The target is a DUF1850 domain-containing protein from Halobacteriales, possibly a single domain of it. The binder is a 117-residue nanobody, and numbering runs sequentially along each chain.

Target sequence: MTHVSPRIGTERADTGERIITQPVENGTAVALEYTHSVEKSRVYDGYTVRGEKLAMTRMEFESYGWGLPADANVTREDGHLVSHPEGSFAELSVSPGEIAGHRLHVGDRTYDLVERSNGTSVRIYVERESPLDSLP

Starting nanobody: QVQLQESGGGLVQPGGSLRLSCAASGSISSNDFLGWYRQAPGKQREPVAISLNAGFIDYAEPVKGRFTISRDNAQNKVYLQMNSLKPEDTAVYYCWLLRAGRAQESWGQGTQVTVSS

Computed backbone of the complex, before any changes:
């Protein structure tokens, strides 16, 4: 029996070593969370799995400002500015840093990218396991 | 990796105006966060103006009404128009970019603005 299951793969950019494999479904939330280097506040980049791509859903960061949103695509929620970007990516490229503290969220699971990558750059993507990959 | 290069700084009298420019080495998308930060001598770098997509702009309280951020995505440029300048605006001004989908900040090397009293 042939199975094709979507999953989030993450690998070191320099070696191709797979460091994360996480089964997902279309609609699974994926996010990158890290610390703004100057404001020391949380930055959140949100995506959803759509086919073999990561579709952007929202970006958040803490803002010092007082302005009311003039655009329905930007709001203020719980002390954060939230935008709803459009577009999708076949892959995300991340250079995790200890100060930024990059974390990857896949559904309910959270991965410390700094620890997992040992500080090296990574690529994050949606893939489908081929029948050949599941054979011994 | 996007490189950012500021220009347009200089010496200006109080009440004067300057326009800072920032050139990006890669495409700027309407989804990108763009901004200007500044650092006065002996102080921490602080936000000045942030643009969230084409329709939303936020300013630090001390510069509201005097500074205007804008972007030209076709030319990969970001601007800061600074009017009614005060001695306390004296600082190195840094262009900042957070590209959607990259989880990585880019900073320029800075341009000096000096407002002499």
């Amino acid at each position: 029996m042939t199975h094709v299951s979507p999953r989030i793969g993450t690998e070191r950019a320099d070696t191709g070593e797979r460091i994360i494999t996480q089964p997902v479904e279309n609609g699974t939330a994926v996010a990158l969370e890290y610390t703004h280097s100057v404001e020391k506040s949380r930055v959140y980049d949100g995506y959803t799995v759509r086919g073999e791509k990561l579709a952007m859903t929202r970006m958040e960061f803490e803002s010092y400002g007082w302005g009311l949103p003039a655009d329905a695509n930007v709001t203020r929620e719980d002390g954060h500015l939230v935008s709803h970007p459009e577009g999708s990516f076949a892959e995300l490229s991340v250079s995790p840093g200890e100060i930024a503290g990059h974390r990857l969220h896949v559904g309910d699971r959270t991965y410390d990218l700094v620890e997992r990558s040992n500080g090296t750059s990574v690529r994050i993507y949606v893939e489908r396991e081929s029948p050949l990959d599941s054979l011994p | 990796q996007v490189q950012l290069q500021e220009s347009g700084g200089g010496l200006v009298q109080p009440g004067g105006s300057l326009r800072l420019s920032c050139a990006a080495s890669g495409s700027i998308s309407s989804n990108d966060f763009l901004g200007w930060y500044r650092q006065a001598p002996g102080k921490q770098r602080e936000p000045v103006a942030i643009s969230l997509n084409a329709g939303f702009i936020d300013y630090a309280e001390p510069v509201k009404g005097r500074f205007t951020i804008s972007r030209d995505n076709a030319q990969n440029k970001v601007y800061l128009q600074m009017n009614s300048l005060k001695p306390e605006d004296t600082a190195v001004y840094y262009c900042w970019l957070l590209r959607a989908g990259r989880a990585q900040e880019s900073w320029g090397q800075g341009t000096q603005v000096t407002v002499s009293s």

The site spans strands and loops. The target's strands supply Leu32, Tyr34, His36 and a hydrophobic surface that includes Met59, Phe61, Leu81 and Phe89, while its loops add Ser37 to Glu39, Tyr64 to Trp66, and Pro85.

All structures and binding outcomes here are computed predictions, not measurements. Each round compares a variant with the reference, the best design so far, which at first is the starting nanobody. Swaps are always in the binder.

## Round 1

Q: What's the predicted binding outcome of A103F/Q104M?

A: A reduction. In the reference, CDR3's Ala103 nestles against target Leu32, Tyr34 and Val94, while the binder's Gln104 only grazes the surface. The variant cannot be placed reliably, so its contacts offer no explanation and neither swap can be singled out.

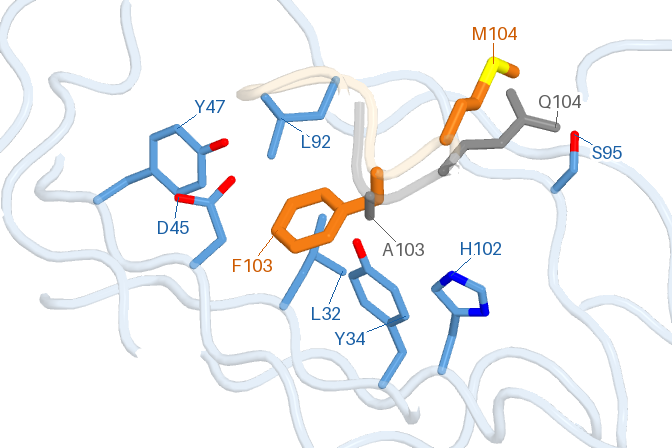
A103F/Q104M near target Leu32, Tyr34 and Ser95, with old side chains gray, new ones orange and target residues blue. The close-ups each come from a single predicted structure, whose polar contacts are dashed; the discussion ignores those that don't recur across predictions.

## Round 2

Q: Does F56V/E105R compromise predicted binding relative to the reference?

A: Yes, severely. Binder Phe56 covers target Pro69, Val74 and Leu81, and binder Glu105 hydrogen-bonds to target His36 and Ser37. Shrinking the first and reversing the charge of the second could disrupt both patches, but the variant's pose is too uncertain to tell.

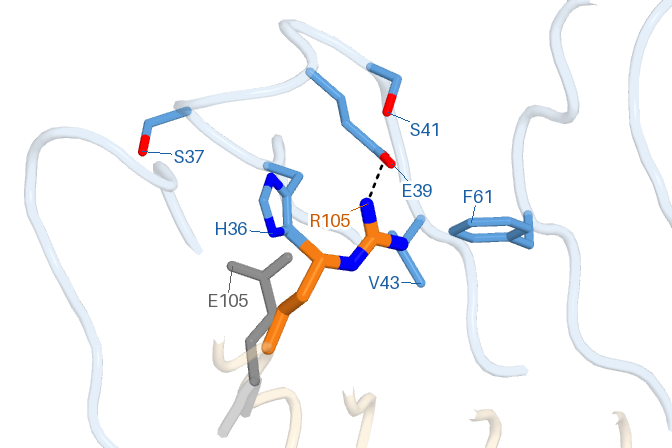
E105R beside target His36, Ser37 and Glu39.

## Round 3

Q: Is F33V bad news for modelled binding?

A: No, good news: it rises. CDR1's Phe33 touches target Met59 and Phe61, whereas valine keeps only Met59. Losing a contact does not explain a gain, though a compact hydrophobic side chain may fit this spot more comfortably. F33V joins the reference.

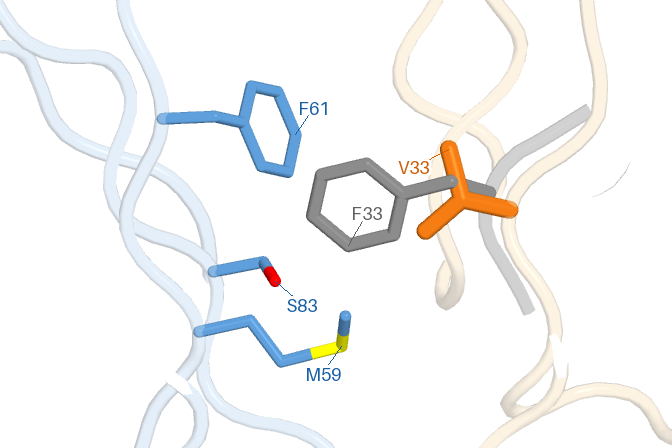
F33V with target Met59, Phe61 and Ser83.

## Round 4

Q: What's the computed binding outcome of N31L/A54Q?

A: An improvement. Binder Asn31 lies against target Met56 and Pro85 and hydrogen-bonds to the Glu86 backbone. Leucine instead meets target Gly87 and Phe89, a suitable surface for a nonpolar side chain. In CDR2, Ala54 hardly reaches the target, while the longer glutamine bonds to the backbone of target His84 and rests on Pro85. Either swap could be responsible, and both carry forward.

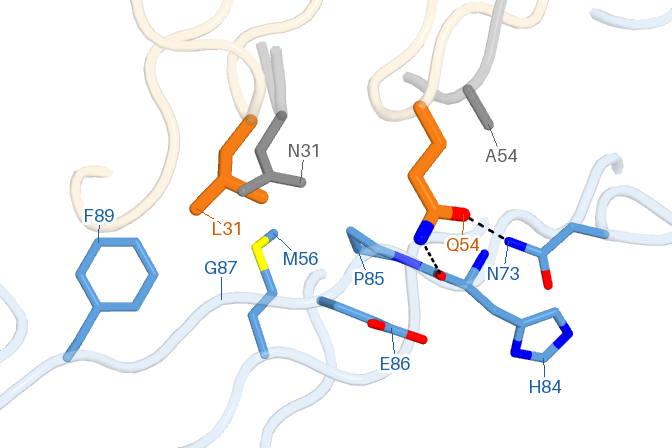
N31L/A54Q with target His84, Pro85, Gly87 and Phe89.

## Round 5

Q: Is L98M predicted to compromise binding?

A: Yes, it is. CDR3's Leu98 sits on target Tyr34, Met59 and Phe61. Methionine keeps both aromatic partners but trades target Met59 for Val43. Branched leucine probably fills this hydrophobic patch better than a more flexible chain.

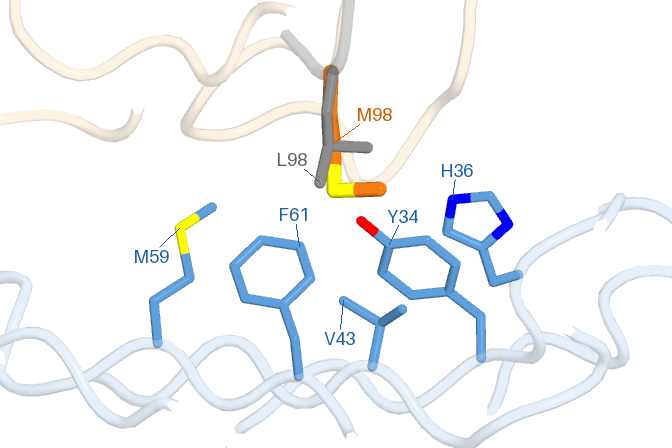
L98M among target Tyr34, Val43, Met59 and Phe61.

## Round 6

Q: Is D58I/A103F bad news for predicted binding?

A: Yes, it suffers badly. Binder Ile58 retains aspartate's contact with target Trp66 and adds Leu81. Binder Phe103 extends beyond alanine's partners to target Asp45, Tyr47, Leu92 and Val94. However, the pose shifts, and binder Asn53 loses its hydrogen bond to target Ser83. The ring may wedge the nanobody out of position, although the two swaps are not separated.

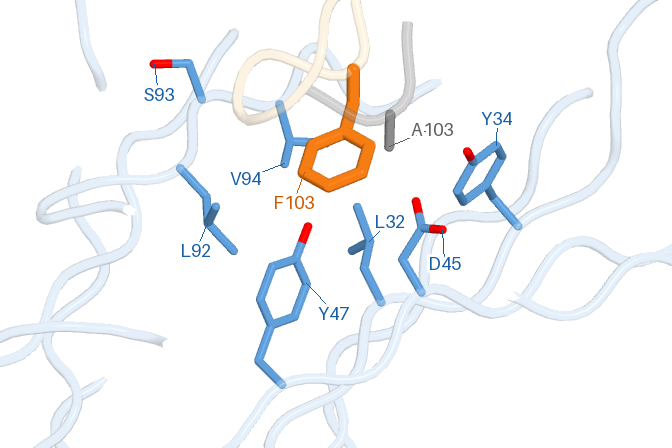
A103F with target Leu32, Tyr34, Asp45 and Tyr47.

## Round 7

Q: What's the expected binding outcome of G101F/R102H?

A: A large reduction. The backbone of CDR3's Gly101 hydrogen-bonds to target Tyr47 and Ser93, and phenylalanine gives up both bonds to lean on target Phe89. Binder His102 gains a bond to the backbone of target Ser93, a residue arginine only brushes. Glycine's flexibility may be what lets the loop lie close, but its swap is not tested alone.

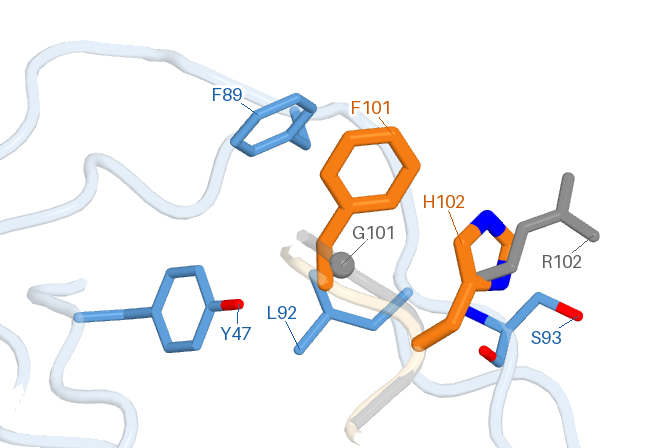
G101F/R102H with target Tyr47, Phe89 and Ser93.

## Round 8

Q: Does R102Y compromise modelled binding relative to the reference?

A: No, it roughly matches it. Binder Arg102 skims target Ser93 and Val94, and tyrosine settles more closely on Ser93 to no clear benefit. This side chain seems to contribute little. The reference keeps arginine.

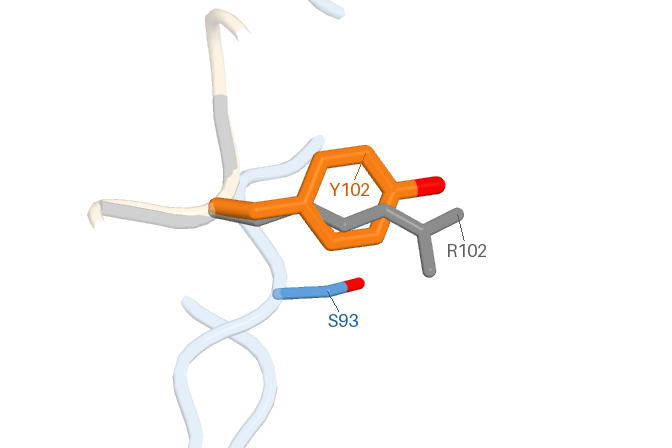
R102Y beside target Ser93.

## Round 9

Q: Frankly, is I50V/R102M bad news for binding?

A: Yes, binding is predicted to suffer. CDR2's Ile50 reaches target Trp66, but valine, one carbon smaller, holds no steady contact. Binder Met102 stays as peripheral as arginine. Given that position's tolerance of tyrosine, lost reach at binder position 50 is the likelier cause.

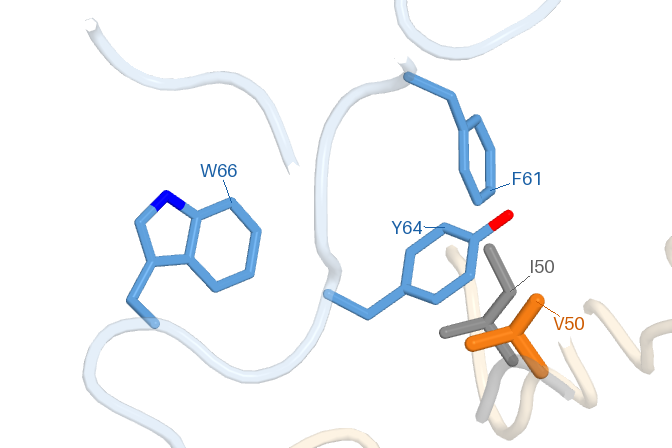
I50V with target Phe61, Tyr64 and Trp66.

## Round 10

Q: What's the predicted binding outcome of Y59L?

A: No meaningful shift. Binder Tyr59 only grazes target Trp66, and leucine does the same, which suggests a position at the rim of the interface. The reference is unchanged.

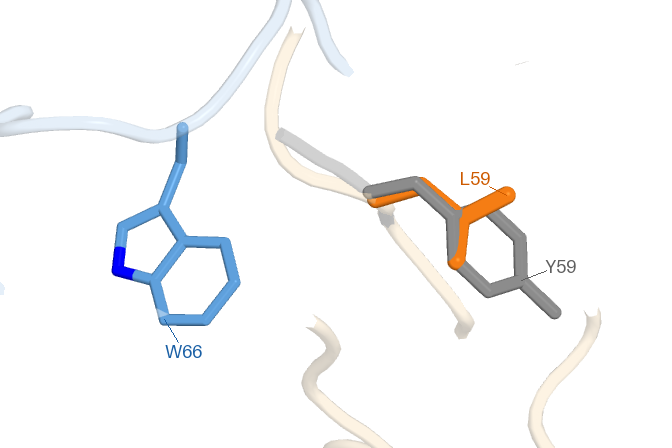
Y59L beside target Trp66.

## Round 11

Q: Does L98G compromise computed binding?

A: Yes, it does. Glycine removes the side chain that spans target Tyr34, Met59 and Phe61, leaving a faint touch on Tyr34. Binder Trp96 picks up target Phe61, apparently without making up the loss. Together with L98M, this suggests that both hydrophobic bulk and shape matter here.

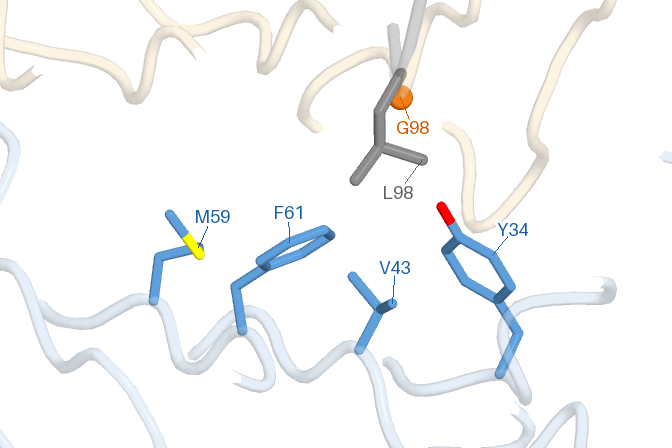
L98G with target Tyr34, Met59 and Phe61.

## Round 12

Q: Is I50T/E105S bad news for modelled binding?

A: Yes, it suffers. Binder Thr50 exchanges isoleucine's contact with target Trp66 for Phe61 and Tyr64, hydrogen-bonding to the latter. Binder Ser105 still engages target His36 but lacks glutamate's bonds to Ser37, and binder Gly101 loses its bond to target Tyr47. Serine may be too short for this polar patch, though either swap could contribute.

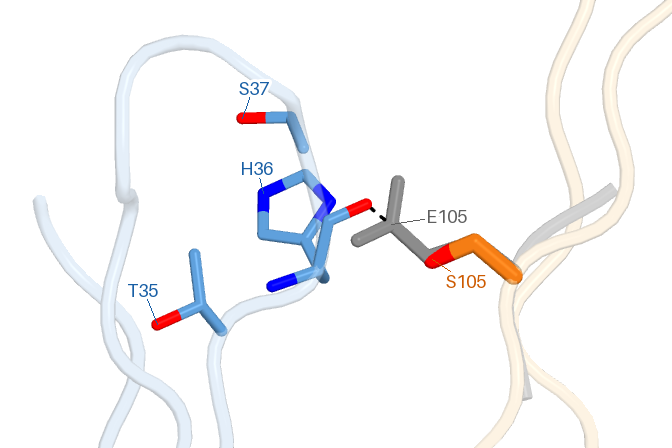
E105S with target Thr35, His36 and Ser37.

## Round 13

Q: What's the computed binding outcome of F56M/A103Y?

A: A large reduction. Of phenylalanine's partners, binder Met56 keeps only target Val74. Binder Tyr103 hydrogen-bonds to target Asp45 and Tyr47 but loses alanine's backbone bond to target His102. Meanwhile, binder Leu31 comes away from target Gly87 and Phe89. A ring at binder position 103 may again gain local contacts at the expense of the wider fit, although its effect is not isolated.

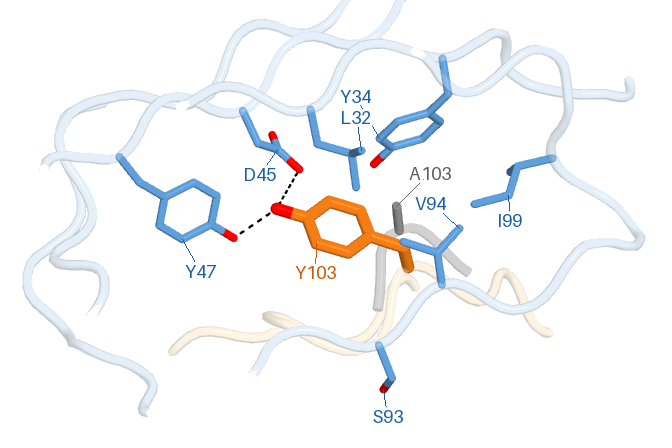
A103Y with target Leu32, Tyr34, Asp45 and Tyr47.

## Round 14

Q: Does A103P compromise predicted binding relative to the reference?

A: Yes, it lowers it. Proline preserves alanine's contacts with target Leu32, Tyr34 and His102 and adds Val94. Nearby, though, binder Gly101 loses its bond to target Tyr47. Proline's rigid backbone plausibly distorts the loop, so size may not be the only constraint here.

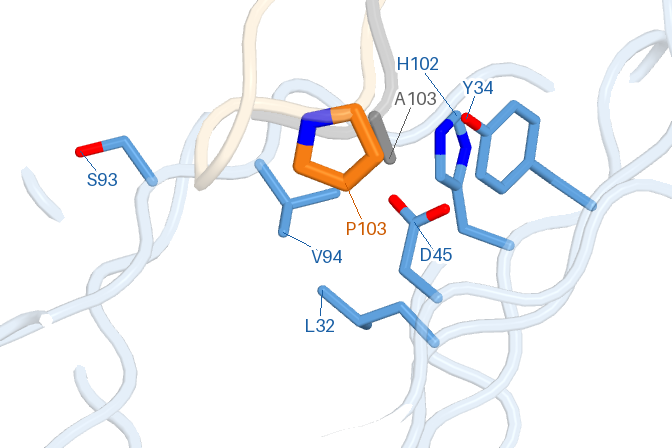
A103P with target Leu32, Tyr34, Val94 and His102.

## Round 15

Q: Is L52F/F56P bad news for predicted binding?

A: No, good news: it rises. CDR2's Leu52 touches target Phe61 and Leu81, and phenylalanine keeps both while adding Tyr64. Binder Pro56 retains target Val74, leaving Pro69 and Leu81 for Asn73. Binder Pro47 also gains target Tyr64, although binder Ile50 lets go of target Trp66. A tighter aromatic cluster may explain the gain, but the credit belongs to the pair, and both join the reference.

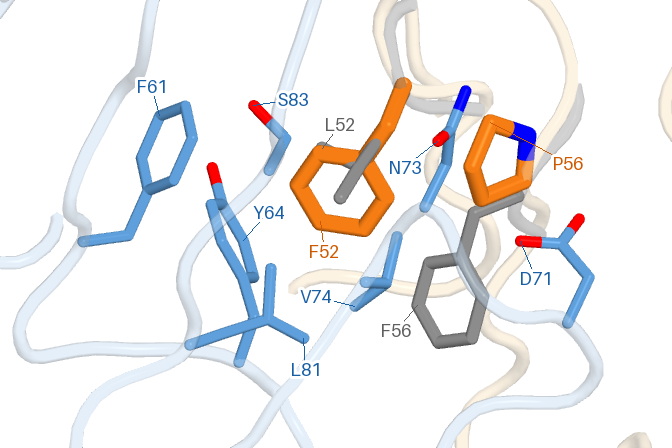
L52F/F56P with target Phe61, Tyr64, Asn73, Val74 and Leu81.

## Round 16

Q: What's the expected binding outcome of N53G/W96M?

A: A large reduction. Binder Asn53 hydrogen-bonds to target Ser83 and rests on Pro85, whereas glycine loses the bond and scarcely reaches Pro85. Binder Trp96 lies against target His36, which methionine only brushes. Each swap removes a plausible anchor, and their shares of the loss are unknown.

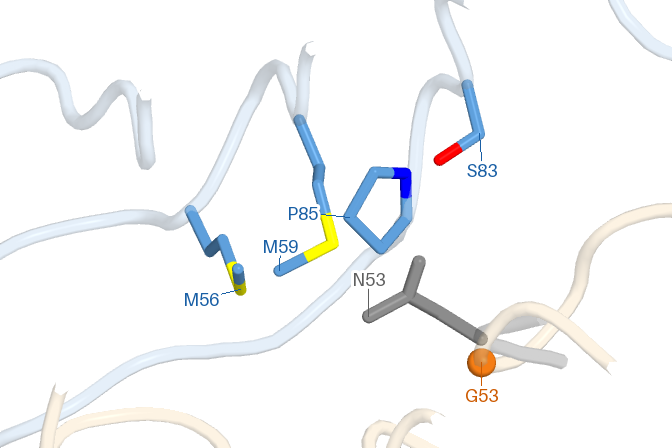
N53G with target Ser83 and Pro85.

## Round 17

Q: Does N53Y compromise modelled binding?

A: Yes, severely. Tyrosine keeps asparagine's contact with target Pro85 but not its hydrogen bond to Ser83. Binder Tyr37 and Phe52 also lose interactions with target Tyr64. Since glycine and tyrosine both forfeit the Ser83 bond, a compact polar side chain appears to suit this position.

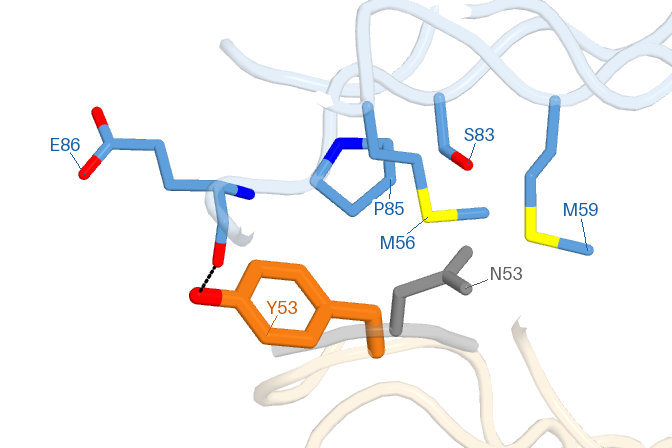
N53Y with target Met56, Ser83 and Pro85.

## Round 18

Q: Is L31Q/V33D bad news for computed binding?

A: Yes, it suffers badly. Binder Leu31 lies on target Gly87 and Phe89, and binder Val33 on target Met59. No dependable pose emerges for the variant. Burying an amide and a charge against these largely nonpolar surfaces would probably be costly, though neither swap is tested alone.

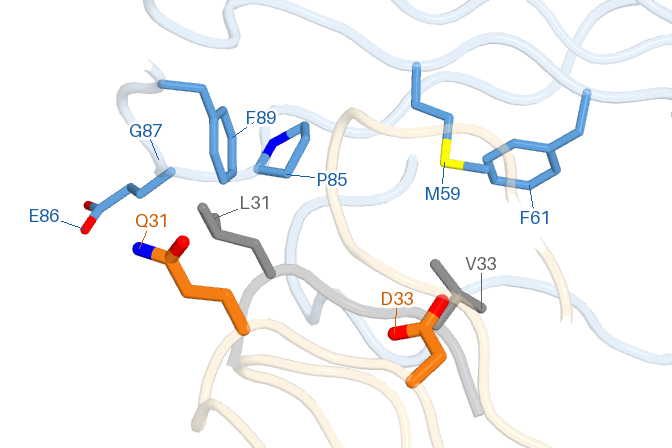
L31Q/V33D with target Met59, Gly87 and Phe89.

## What the target wants

The best design overall is the Round 15 variant, which carries N31L/F33V/L52F/A54Q/F56P. It is predicted to bind far better than the start, and its interface is modelled with confidence.

Final nanobody: QVQLQESGGGLVQPGGSLRLSCAASGSISSLDVLGWYRQAPGKQREPVAISFNQGPIDYAEPVKGRFTISRDNAQNKVYLQMNSLKPEDTAVYYCWLLRAGRAQESWGQGTQVTVSS

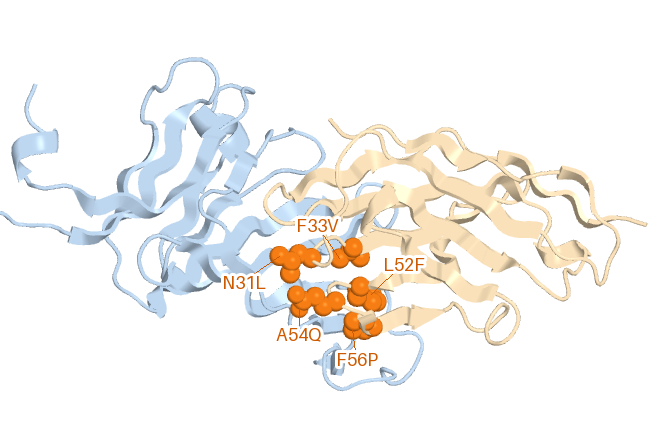
The final complex, with the target pale blue, the binder pale orange and the side chains of N31L/F33V/L52F/A54Q/F56P as orange spheres.

The predictions favor well-fitted hydrophobic side chains over the target's strands. That means leucine at binder position 31 against target Phe89, compact valine at 33 against target Met59, and leucine at 98 across target Tyr34, Met59 and Phe61. In CDR2, they favor Phe52 and Pro56 together, with the aromatic ring among target Phe61, Tyr64 and Leu81, and probably isoleucine at binder position 50.

They also favor keeping specific hydrogen bonds: binder Asn53 to target Ser83 and, on evidence from paired swaps, binder Glu105 to target His36 and Ser37 and the binder's Gly101 backbone to target Tyr47 and Ser93. Binder Gln54 adds a bond to the target backbone beside Pro85. Binder Trp96 and the framework's Tyr37, Arg45 and Trp107 hold the target stretch from His36 to Glu39, although those framework positions are untested.

Binder positions 59 and 102 look tolerant, whereas 103 appears best left as alanine. The predictions argue against aromatic bulk at binder positions 33 and 53, and probably 101 and 103, against proline at 103, and against making 31 and 33 polar together. They tend to disfavor swaps that add local contacts while breaking the binder's established hydrogen bonds.